The target is a DUF2147 domain-containing protein from Rhodobacterales, and the sequence used here may represent just one of its domains.

Target sequence: MKKYLAIAVLLIATAGTAMANSPTGIWQLHRSKTNGIDHLNVQFGACGNAVCARIIEAIGVNGRPVASYPHVGKTIIRNMVHQGGGKYAGGTIWDPRRDKTFALEMQVRGGRIRAEACANAVLCRSFRWSRIR

The site lies mostly on β-strands and includes a loop that ends one strand and leads into the next. The binder is a 120-residue nanobody (VHH).

Starting binder: QVQLQESGGGLVQAGGSLRLSCAASGSTGSILATGWYRQAPGKEREQVAGILRFGNTFYADSVKGRFTISRDNDTVYLQMNSLKPEDTAVYYCAAAASPRADQISVNAYWGQGTQVTVSS

This is the structural model for those sequences.
């Protein structure tokens, strides 16, 4: 009985810690509500030694998927390299609406990401993103 | 809430080098990006280089390969090599900082500037 308890505790601790600091999974990325889009759902996953994210659907301001959204399947976040402690840097975020790409840095903590996108040293925007899955 | 102090400007001959320093004080933990801008007489202020909190860097095309931005703690440096007369300008340190950790708003902060003069 004691042997089985020790195995279960180790498995739970390892799995919980790994998930808490990784962006892998599906996330809600808030954006401007222009053109009836409330947010994008994106999937983070490995891309070489880094992490990237693909757009998997756009959710309208009415809460429903926008079937006509033209950028499903496209990569929105590229080349985010883990720096330790849930910090990711070195990559970019694409703004599909403006067709502009910005330097991106992220801090992953549990089901939240604090992200900063910068065009230059004075023009930055901060975002908070939430995990769905 | 962020104060920026530049130093290291001066007069240098073409082909020479200078290192600018930008010391940040105040709420420095809120800084998201720090960089250098320059303004020559009669011209628009332009970005020269920048560095983000986790180390991403930017450079203007006109300085790539000659200028290097770096950071040590709360001080950001601009190493300027192979200087040309057209690099003559007032150089400004600038930073983008969030006033609070949970806000999406970001403010810009500027130093007073330091003169760099490159003679022929």
């Amino acid at each position: 009985m004691k042997k089985y308890l020790a195995i279960a505790v180790l498995l739970i601790a390892t799995a919980g810690t790994a998930m808490a600091n990784s962006p892998t999974g599906i996330w809600q990325l808030h954006r401007s509500k222009t053109n009836g889009i409330d947010h994008l759902n994106v999937q983070f996953g490995a891309c070489g030694n880094a992490v990237c994210a693909r757009i998997i659907e756009a959710i309208g301001v009415n809460g429903r998927p926008v079937a006509s959204y033209p950028h499903v399947g496209k990569t929105i976040i590229r080349n985010m390299v883990h720096q330790g402690g849930g910090k990711y840097a070195g990559g970019t975020i694409w703004d599909p609406r403006r067709d502009k790409t910005f330097a991106l840095e992220m801090q992953v903590r549990g089901g939240r990401i604090r992200a900063e996108a910068c065009a230059n040293a004075v023009l930055c925007r901060s975002f908070r993103w939430s995990r769905i899955r | 809430q962020v104060q920026l102090q530049e130093s290291g400007g001066g007069l240098v001959q073409a082909g020479g080098s200078l290192r600018l320093s930008c010391a940040a004080s105040g709420s420095t933990g809120s800084i998201l990006a720090t960089g250098w801008y320059r303004q020559a007489p009669g011209k628009e202020r332009e970005q020269v280089a920048g560095i983000l909190r986790f180390g991403n860097t930017f450079y203007a095309d006109s300085v790539k390969g000659r200028f290097t931005i770096s950071r040590d703690n709360d001080t950001v440096y601009l190493q300027m090599n192979s200087l040309k007369p057209e690099d003559t300008a007032v150089y400004y340190c600038a930073a983008a900082a969030s006033p609070r950790a949970d806000q999406i708003s970001v403010n810009a902060y500027w130093g007073q500037g330091t003169q760099v003069t490159v003679s022929s």

All structures and binding effects described here are inferred by computation rather than observed. Residues are numbered sequentially along each chain, not by an antibody scheme.

At the start, the binder's CDR2 lies against the target strand bearing E105. Its framework residues Y37, Q47 and W110, along with A96 in CDR3, surround target N120, A121 and V122, while CDR3 also reaches target C124 and S126. Each design is built from, and compared with, the working design, meaning the best one so far. All mutations are in the binder.

## Design 1: G50P

The predicted verdict on G50P is that it is inconsequential. In CDR2, G50 only grazes target A121, whereas proline packs against it. Elsewhere, binder F58 loses contact with target N120, which may offset the gain. The starting sequence remains the working design.

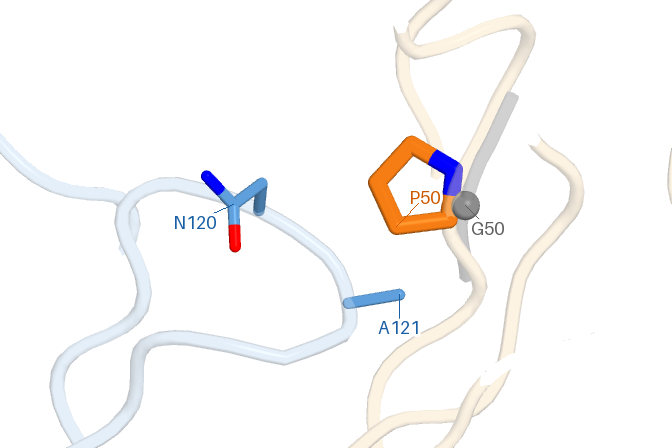
G50P beside target N120 and A121, with the old side chain in gray, the new one in orange and target residues in blue. Here and below, any dashes link polar atoms that lie close in one sampled model; the text follows the consensus of the predictions, so the two can differ.

## Design 2: A96Y+I104G

The predicted consequence of A96Y+I104G is greatly weakened binding. Both positions are in CDR3: A96 makes a backbone-to-backbone hydrogen bond with target A121 and packs against V122 and C124, while I104 rests on target S126. The variant cannot be docked with confidence. Tyrosine may be too large for the space at 96, but the simultaneous loss of the isoleucine side chain could also contribute. Neither mutation is kept.

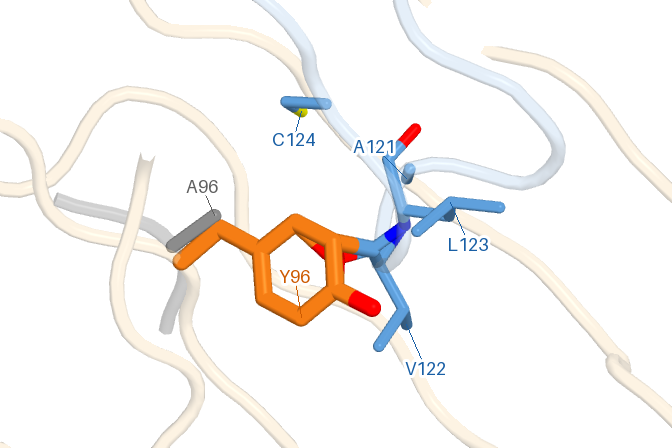
A96Y with target A121, V122, L123 and C124.

## Design 3: L32I

In the L32I variant, modelled recognition of the target is better. L32 in CDR1 packs against target E116, and isoleucine keeps that contact while also reaching C124. Branching closer to the backbone seems to fit this surface more closely. Elsewhere, binder Y37 gains a hydrogen bond to the backbone of target A121, binder N56 packs against target E105, and the backbone of binder A101 bonds to target R128. This becomes the working design.

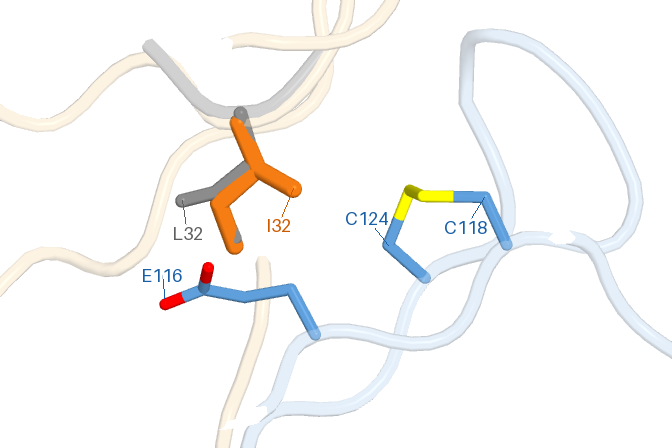
L32I with target E116, C118 and C124.

## Design 4: R53Q+F54W

R53Q+F54W is computed to reduce affinity sharply. In the working design, both CDR2 residues hydrogen-bond through their backbones to target E105. R53 also forms a salt bridge with target E116, though it sits near the like-charged R114, and F54 packs against target K87, E105 and Q107.

The variant binds in a different modelled pose. Q53 has no stable contact, while W54 lies against target T92, T101, F102 and A103 and bonds to the T101 backbone. The larger indole may not fit where phenylalanine sat, although this pair does not separate the two effects. Both mutations are dropped.

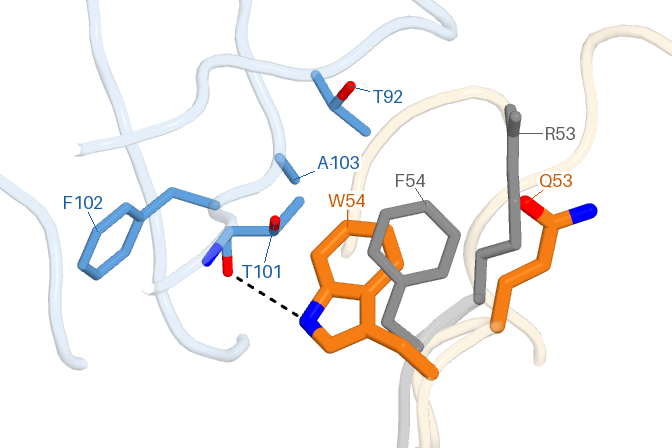
R53Q+F54W near target T92, T101, F102 and A103, with the old binder overlaid on the new pose.

## Design 5: F54Q+Q103Y

For F54Q+Q103Y, the predicted verdict is strongly detrimental. F54Q puts a polar amide in place of the ring that packs against target K87, E105 and Q107. Q103Y alters a CDR3 residue that only brushes target S126. No reliable pose emerges. Position 54 is the likelier cause because it has more to lose, but the pair cannot establish that. The working design is unchanged.

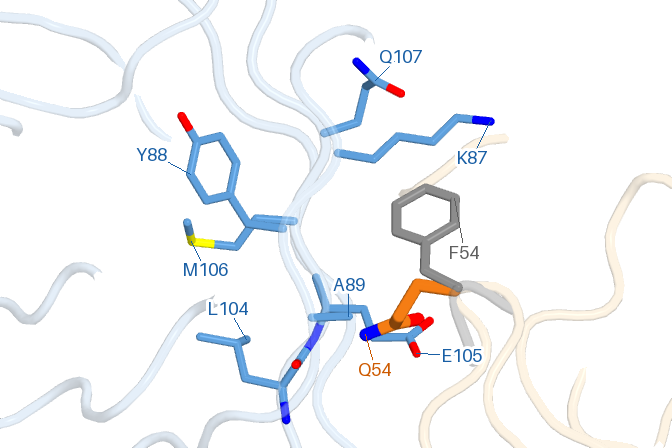
F54Q near target K87, A89, E105 and Q107, with the variant overlaid on the earlier pose.

## Design 6: A101P

With A101P, the expected consequence is preserved binding. The backbone of A101 in CDR3 hydrogen-bonds to target R128, whereas proline makes only a glancing contact there. That bond appears to contribute little. With no clear gain, A101 stays.

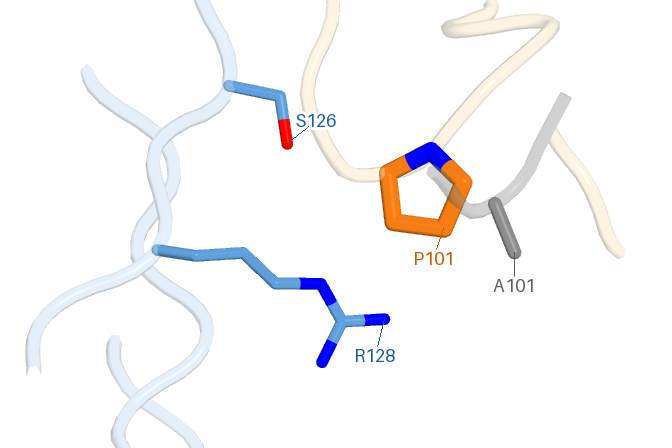
A101P with target S126 and R128.

## Design 7: T57L+S98L

In the T57L+S98L variant, predicted recognition of the target improves. Neither T57 in CDR2 nor S98 in CDR3 has a stable target contact beforehand. L57 still has none, but L98 packs against target S126, while binder L52 loses contact with target A103. The longer nonpolar side chain at 98 is a plausible source of the gain, though neither mutation is tested alone. Both enter the working design.

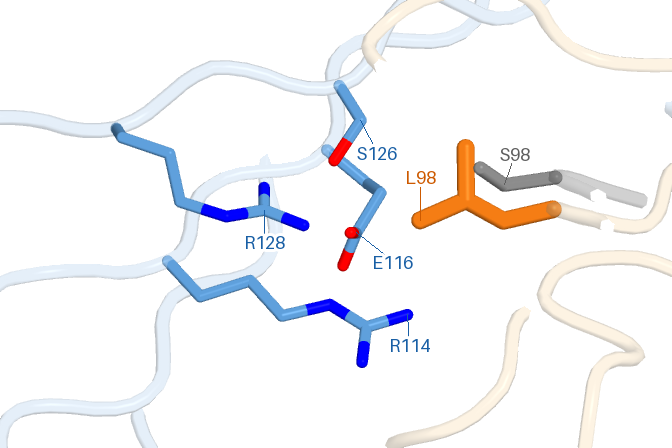
S98L with target R114, E116, S126 and R128.

## Design 8: N56T+A101P

N56T+A101P is computed to be affinity-neutral. N56 in CDR2 hydrogen-bonds to the backbones of target G90 and G91, packs against G90 and E105, and bonds to E105 through its own backbone. Threonine keeps these contacts except the G91 bond and adds a side-chain bond to E105, so either small polar residue seems to serve. P101 here retains the backbone bond to target R128.

Binder A96 loses contact with target C124, and binder L98 and I104 lift away from target S126, without an evident net cost. The pair is not adopted.

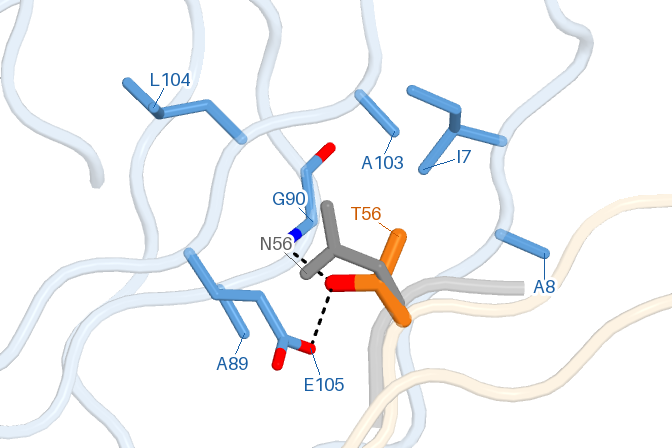
N56T near target A89, G90, L104 and E105, with the old binder overlaid on the new pose.

## Design 9: F54Q

The computed verdict on F54Q alone is severely detrimental. In the working design, F54 packs against target K87, E105, M106 and Q107, and with glutamine there is no dependable pose. This mutation is therefore enough to account for the result of design 5.

Although several of these target residues have charged or polar tips, their carbon stems offer a nonpolar surface. Phenylalanine probably covers it in a way that an amide cannot. F54 stays.

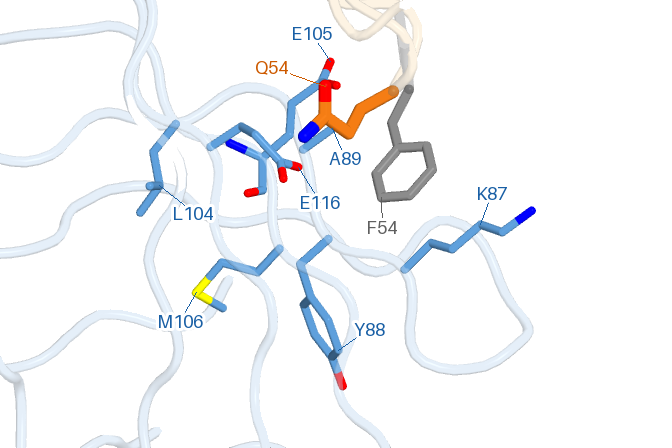
F54Q near target K87, A89, E105 and M106, with the variant overlaid on the earlier pose.

## Design 10: G35S

The predicted consequence of G35S is much weaker binding. G35 in CDR1 makes only light contact with target A121. Serine hydrogen-bonds to the A121 backbone, and binder L52 and F58 also come to pack against that residue. However, binder Y37 loses its bonds to target N120 and the A121 backbone, and binder Q47 loses its own bond to A121.

Even a small side chain at 35 seems to unseat the target loop, and the new hydrogen bond does not compensate for those lost. Glycine is retained.

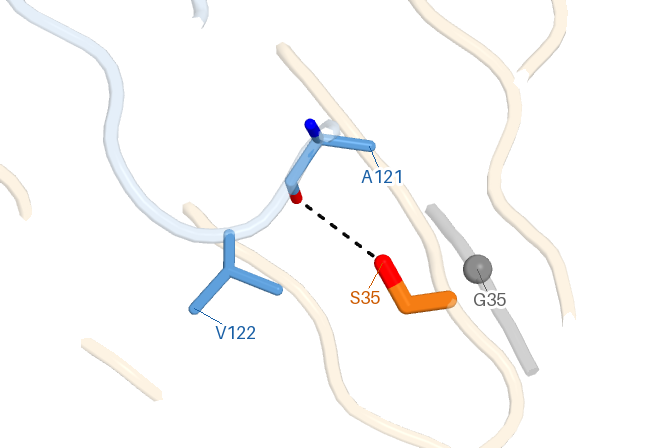
G35S with target A121 and V122.

## Design 11: L52M

In the L52M variant, computed recognition of the target is better. L52 in CDR2 packs against target E105 and C118. Methionine keeps both contacts, recovers the one with target A103 and extends to E116. Its longer, flexible, unbranched side chain probably spreads more easily across these neighboring strands. L52M joins the working design.

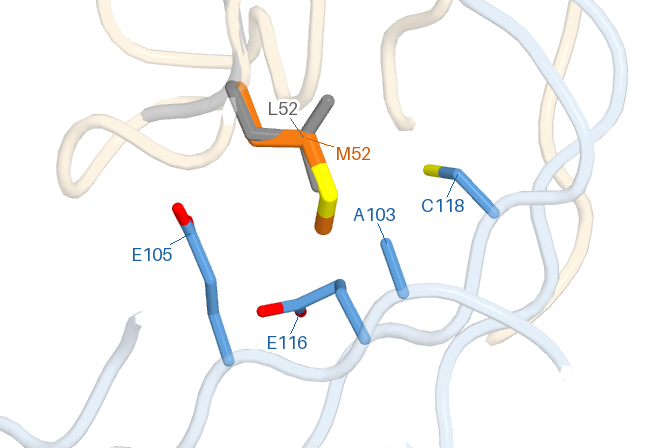
L52M with target A103, E105, E116 and C118.

## Design 12: R53A

R53A is predicted to be an affinity-neutral change. In the current working design, R53 no longer shows its salt bridge with target E116, but it still lies near the positively charged target R114. Alanine removes that like-charge pairing and keeps the backbone bond to target E105. The backbone thus appears to matter more than the side chain, which also points toward F54W as the problem in design 4. R53 stays, as there is no clear gain.

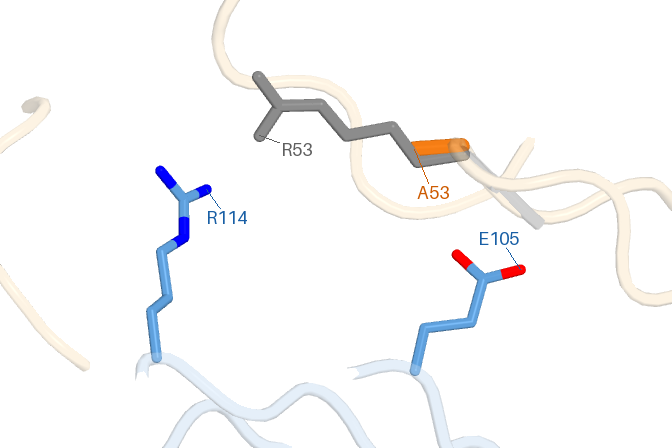
R53A with target E105 and R114.

## Design 13: G35R+G50W

For G35R+G50W, the modelled verdict is highly detrimental. Both glycines sit at the edge of contact with target A121. R35 instead packs against target V122 and W50 against target A103, and the pose shifts. Binder A33 loses target A121, while binder Y37 and Q47 lose their hydrogen bond and packing, respectively, with target N120.

The added bulk probably fills space the target loop needs. This agrees with G35S, but leaves the separate effect of G50W unknown. Neither mutation is carried forward.

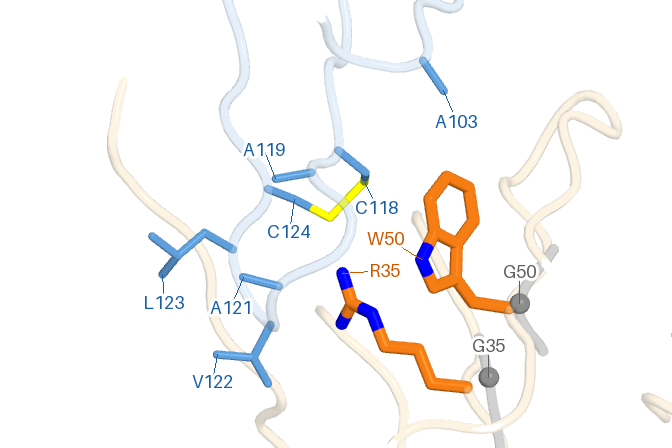
G35R+G50W with target A103, C118, A121 and V122.

## Design 14: F54L+I104L

The expected consequence of F54L+I104L is preserved binding. L54 loses phenylalanine's contacts with target M106 and Q107 but keeps the packing against K87 and E105 and the backbone bond to E105. In CDR3, leucine at 104 only skims target S126, where isoleucine packed against it. Position 54 apparently does not require an aromatic ring if a nonpolar side chain of suitable shape takes its place. The working design stands.

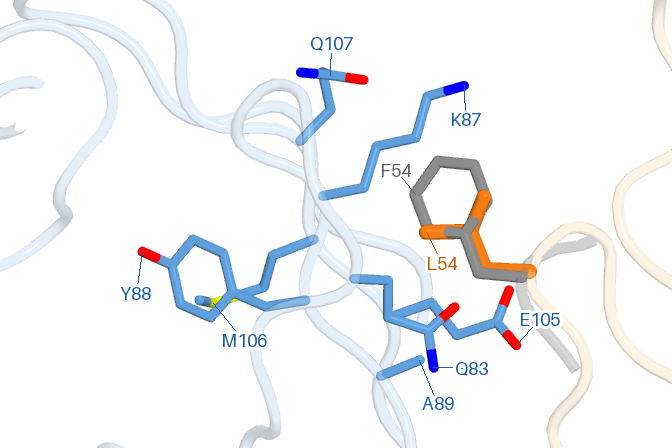
F54L with target K87, A89, E105, M106 and Q107.

## Design 15: F58Y+A96G

In the F58Y+A96G variant, predicted recognition of the target is intact. F58 in CDR2 packs against target A103, C118, A119 and N120, while tyrosine has no stable contact. G96 keeps the backbone bond to target A121 but gives up alanine's packing against V122 and C124. Binder Y37 also loses its packing on target V122, and binder L98 leaves target S126.

In exchange, binder I104 forms a backbone-to-backbone bond with target S126, and binder V106 packs against target V122 and L123. This CDR3 rearrangement may balance the losses. The pair is not adopted.

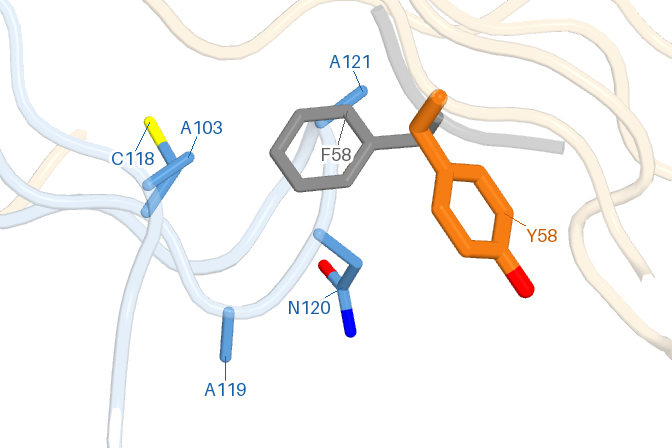
F58Y with target A103, C118, A119, N120 and A121.

## Design 16: F54I+L98Y

F54I+L98Y is predicted to lower affinity substantially. I54 holds none of phenylalanine's contacts around target K87 and E105, and Y98 loses leucine's contact with target S126. The losses spread: binder F58 leaves target A119, binder A108 leaves target V122, and binder A96 loses its backbone bond to target A121.

Isoleucine's branch near the backbone may fit poorly where leucine is tolerated, or tyrosine may disturb CDR3. The pair cannot distinguish these explanations, and both mutations are dropped.

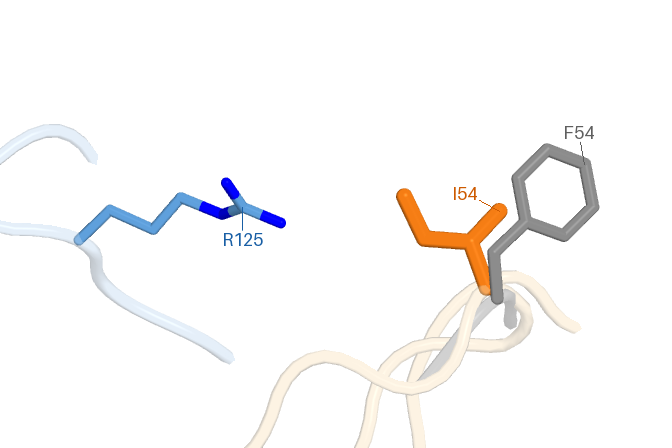
F54I and target R125, with the old binder overlaid on the new pose.

## Design 17: R53K

The computed verdict on R53K is that it is inconsequential. Lysine keeps the backbone bond to target E105, and although it is still positively charged, it no longer sits close to target R114. As with alanine, relieving that proximity brings no clear benefit, so R53 is retained.

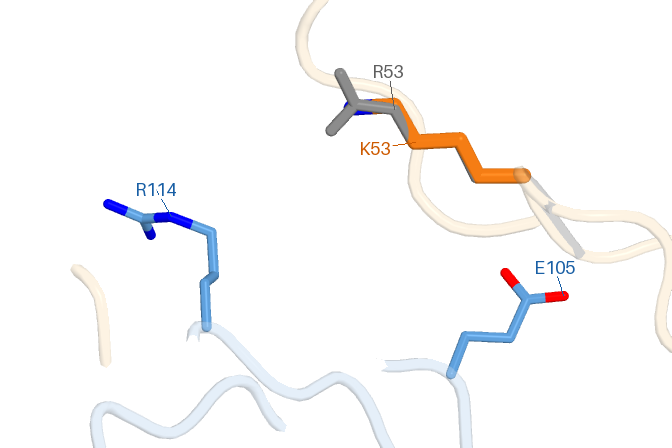
R53K with target E105 and R114.

## The resulting design

The best design overall is design 11, which carries L32I+L52M+T57L+S98L. Its interface is modelled with confidence, and it is predicted to bind far better than the starting nanobody.

Final binder: QVQLQESGGGLVQAGGSLRLSCAASGSTGSIIATGWYRQAPGKEREQVAGIMRFGNLFYADSVKGRFTISRDNDTVYLQMNSLKPEDTAVYYCAAAALPRADQISVNAYWGQGTQVTVSS

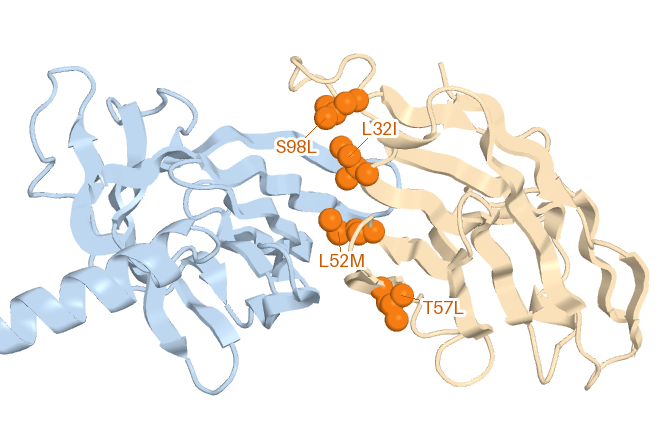
The final complex, with the target in pale blue, the binder in pale orange and the side chains that differ from the start as orange spheres.

## What this target wants

The predictions favor a binder that holds two parts of the site. At target E105, the backbone of binder residues 53 to 56 supplies hydrogen bonds, and position 54 covers the adjacent surface toward target K87. Phenylalanine suits that position and leucine is tolerated. Glutamine should be avoided, and tryptophan and isoleucine are suspect, though each appears only with a second mutation.

At target N120, A121 and V122, the predictions favor keeping the hydrogen bonds from binder Y37, Q47 and the backbone of residue 96, and leaving the loop enough room. That means glycine at 35 and alanine or glycine at 96. Glycine or proline serves at 50, and designs with bulky residues at these positions fare poorly.

The predicted gains come with aliphatic side chains on the strands: isoleucine at 32 against target E116 and C124, methionine at 52 spanning target A103 to C118, and possibly leucine at 98 against target S126, introduced together with L57. Positions 53, 56 and 101 tolerate the conservative or small replacements tested without clear benefit. New contacts are not favored when they cost the binder its hold on E105 or the A121 loop.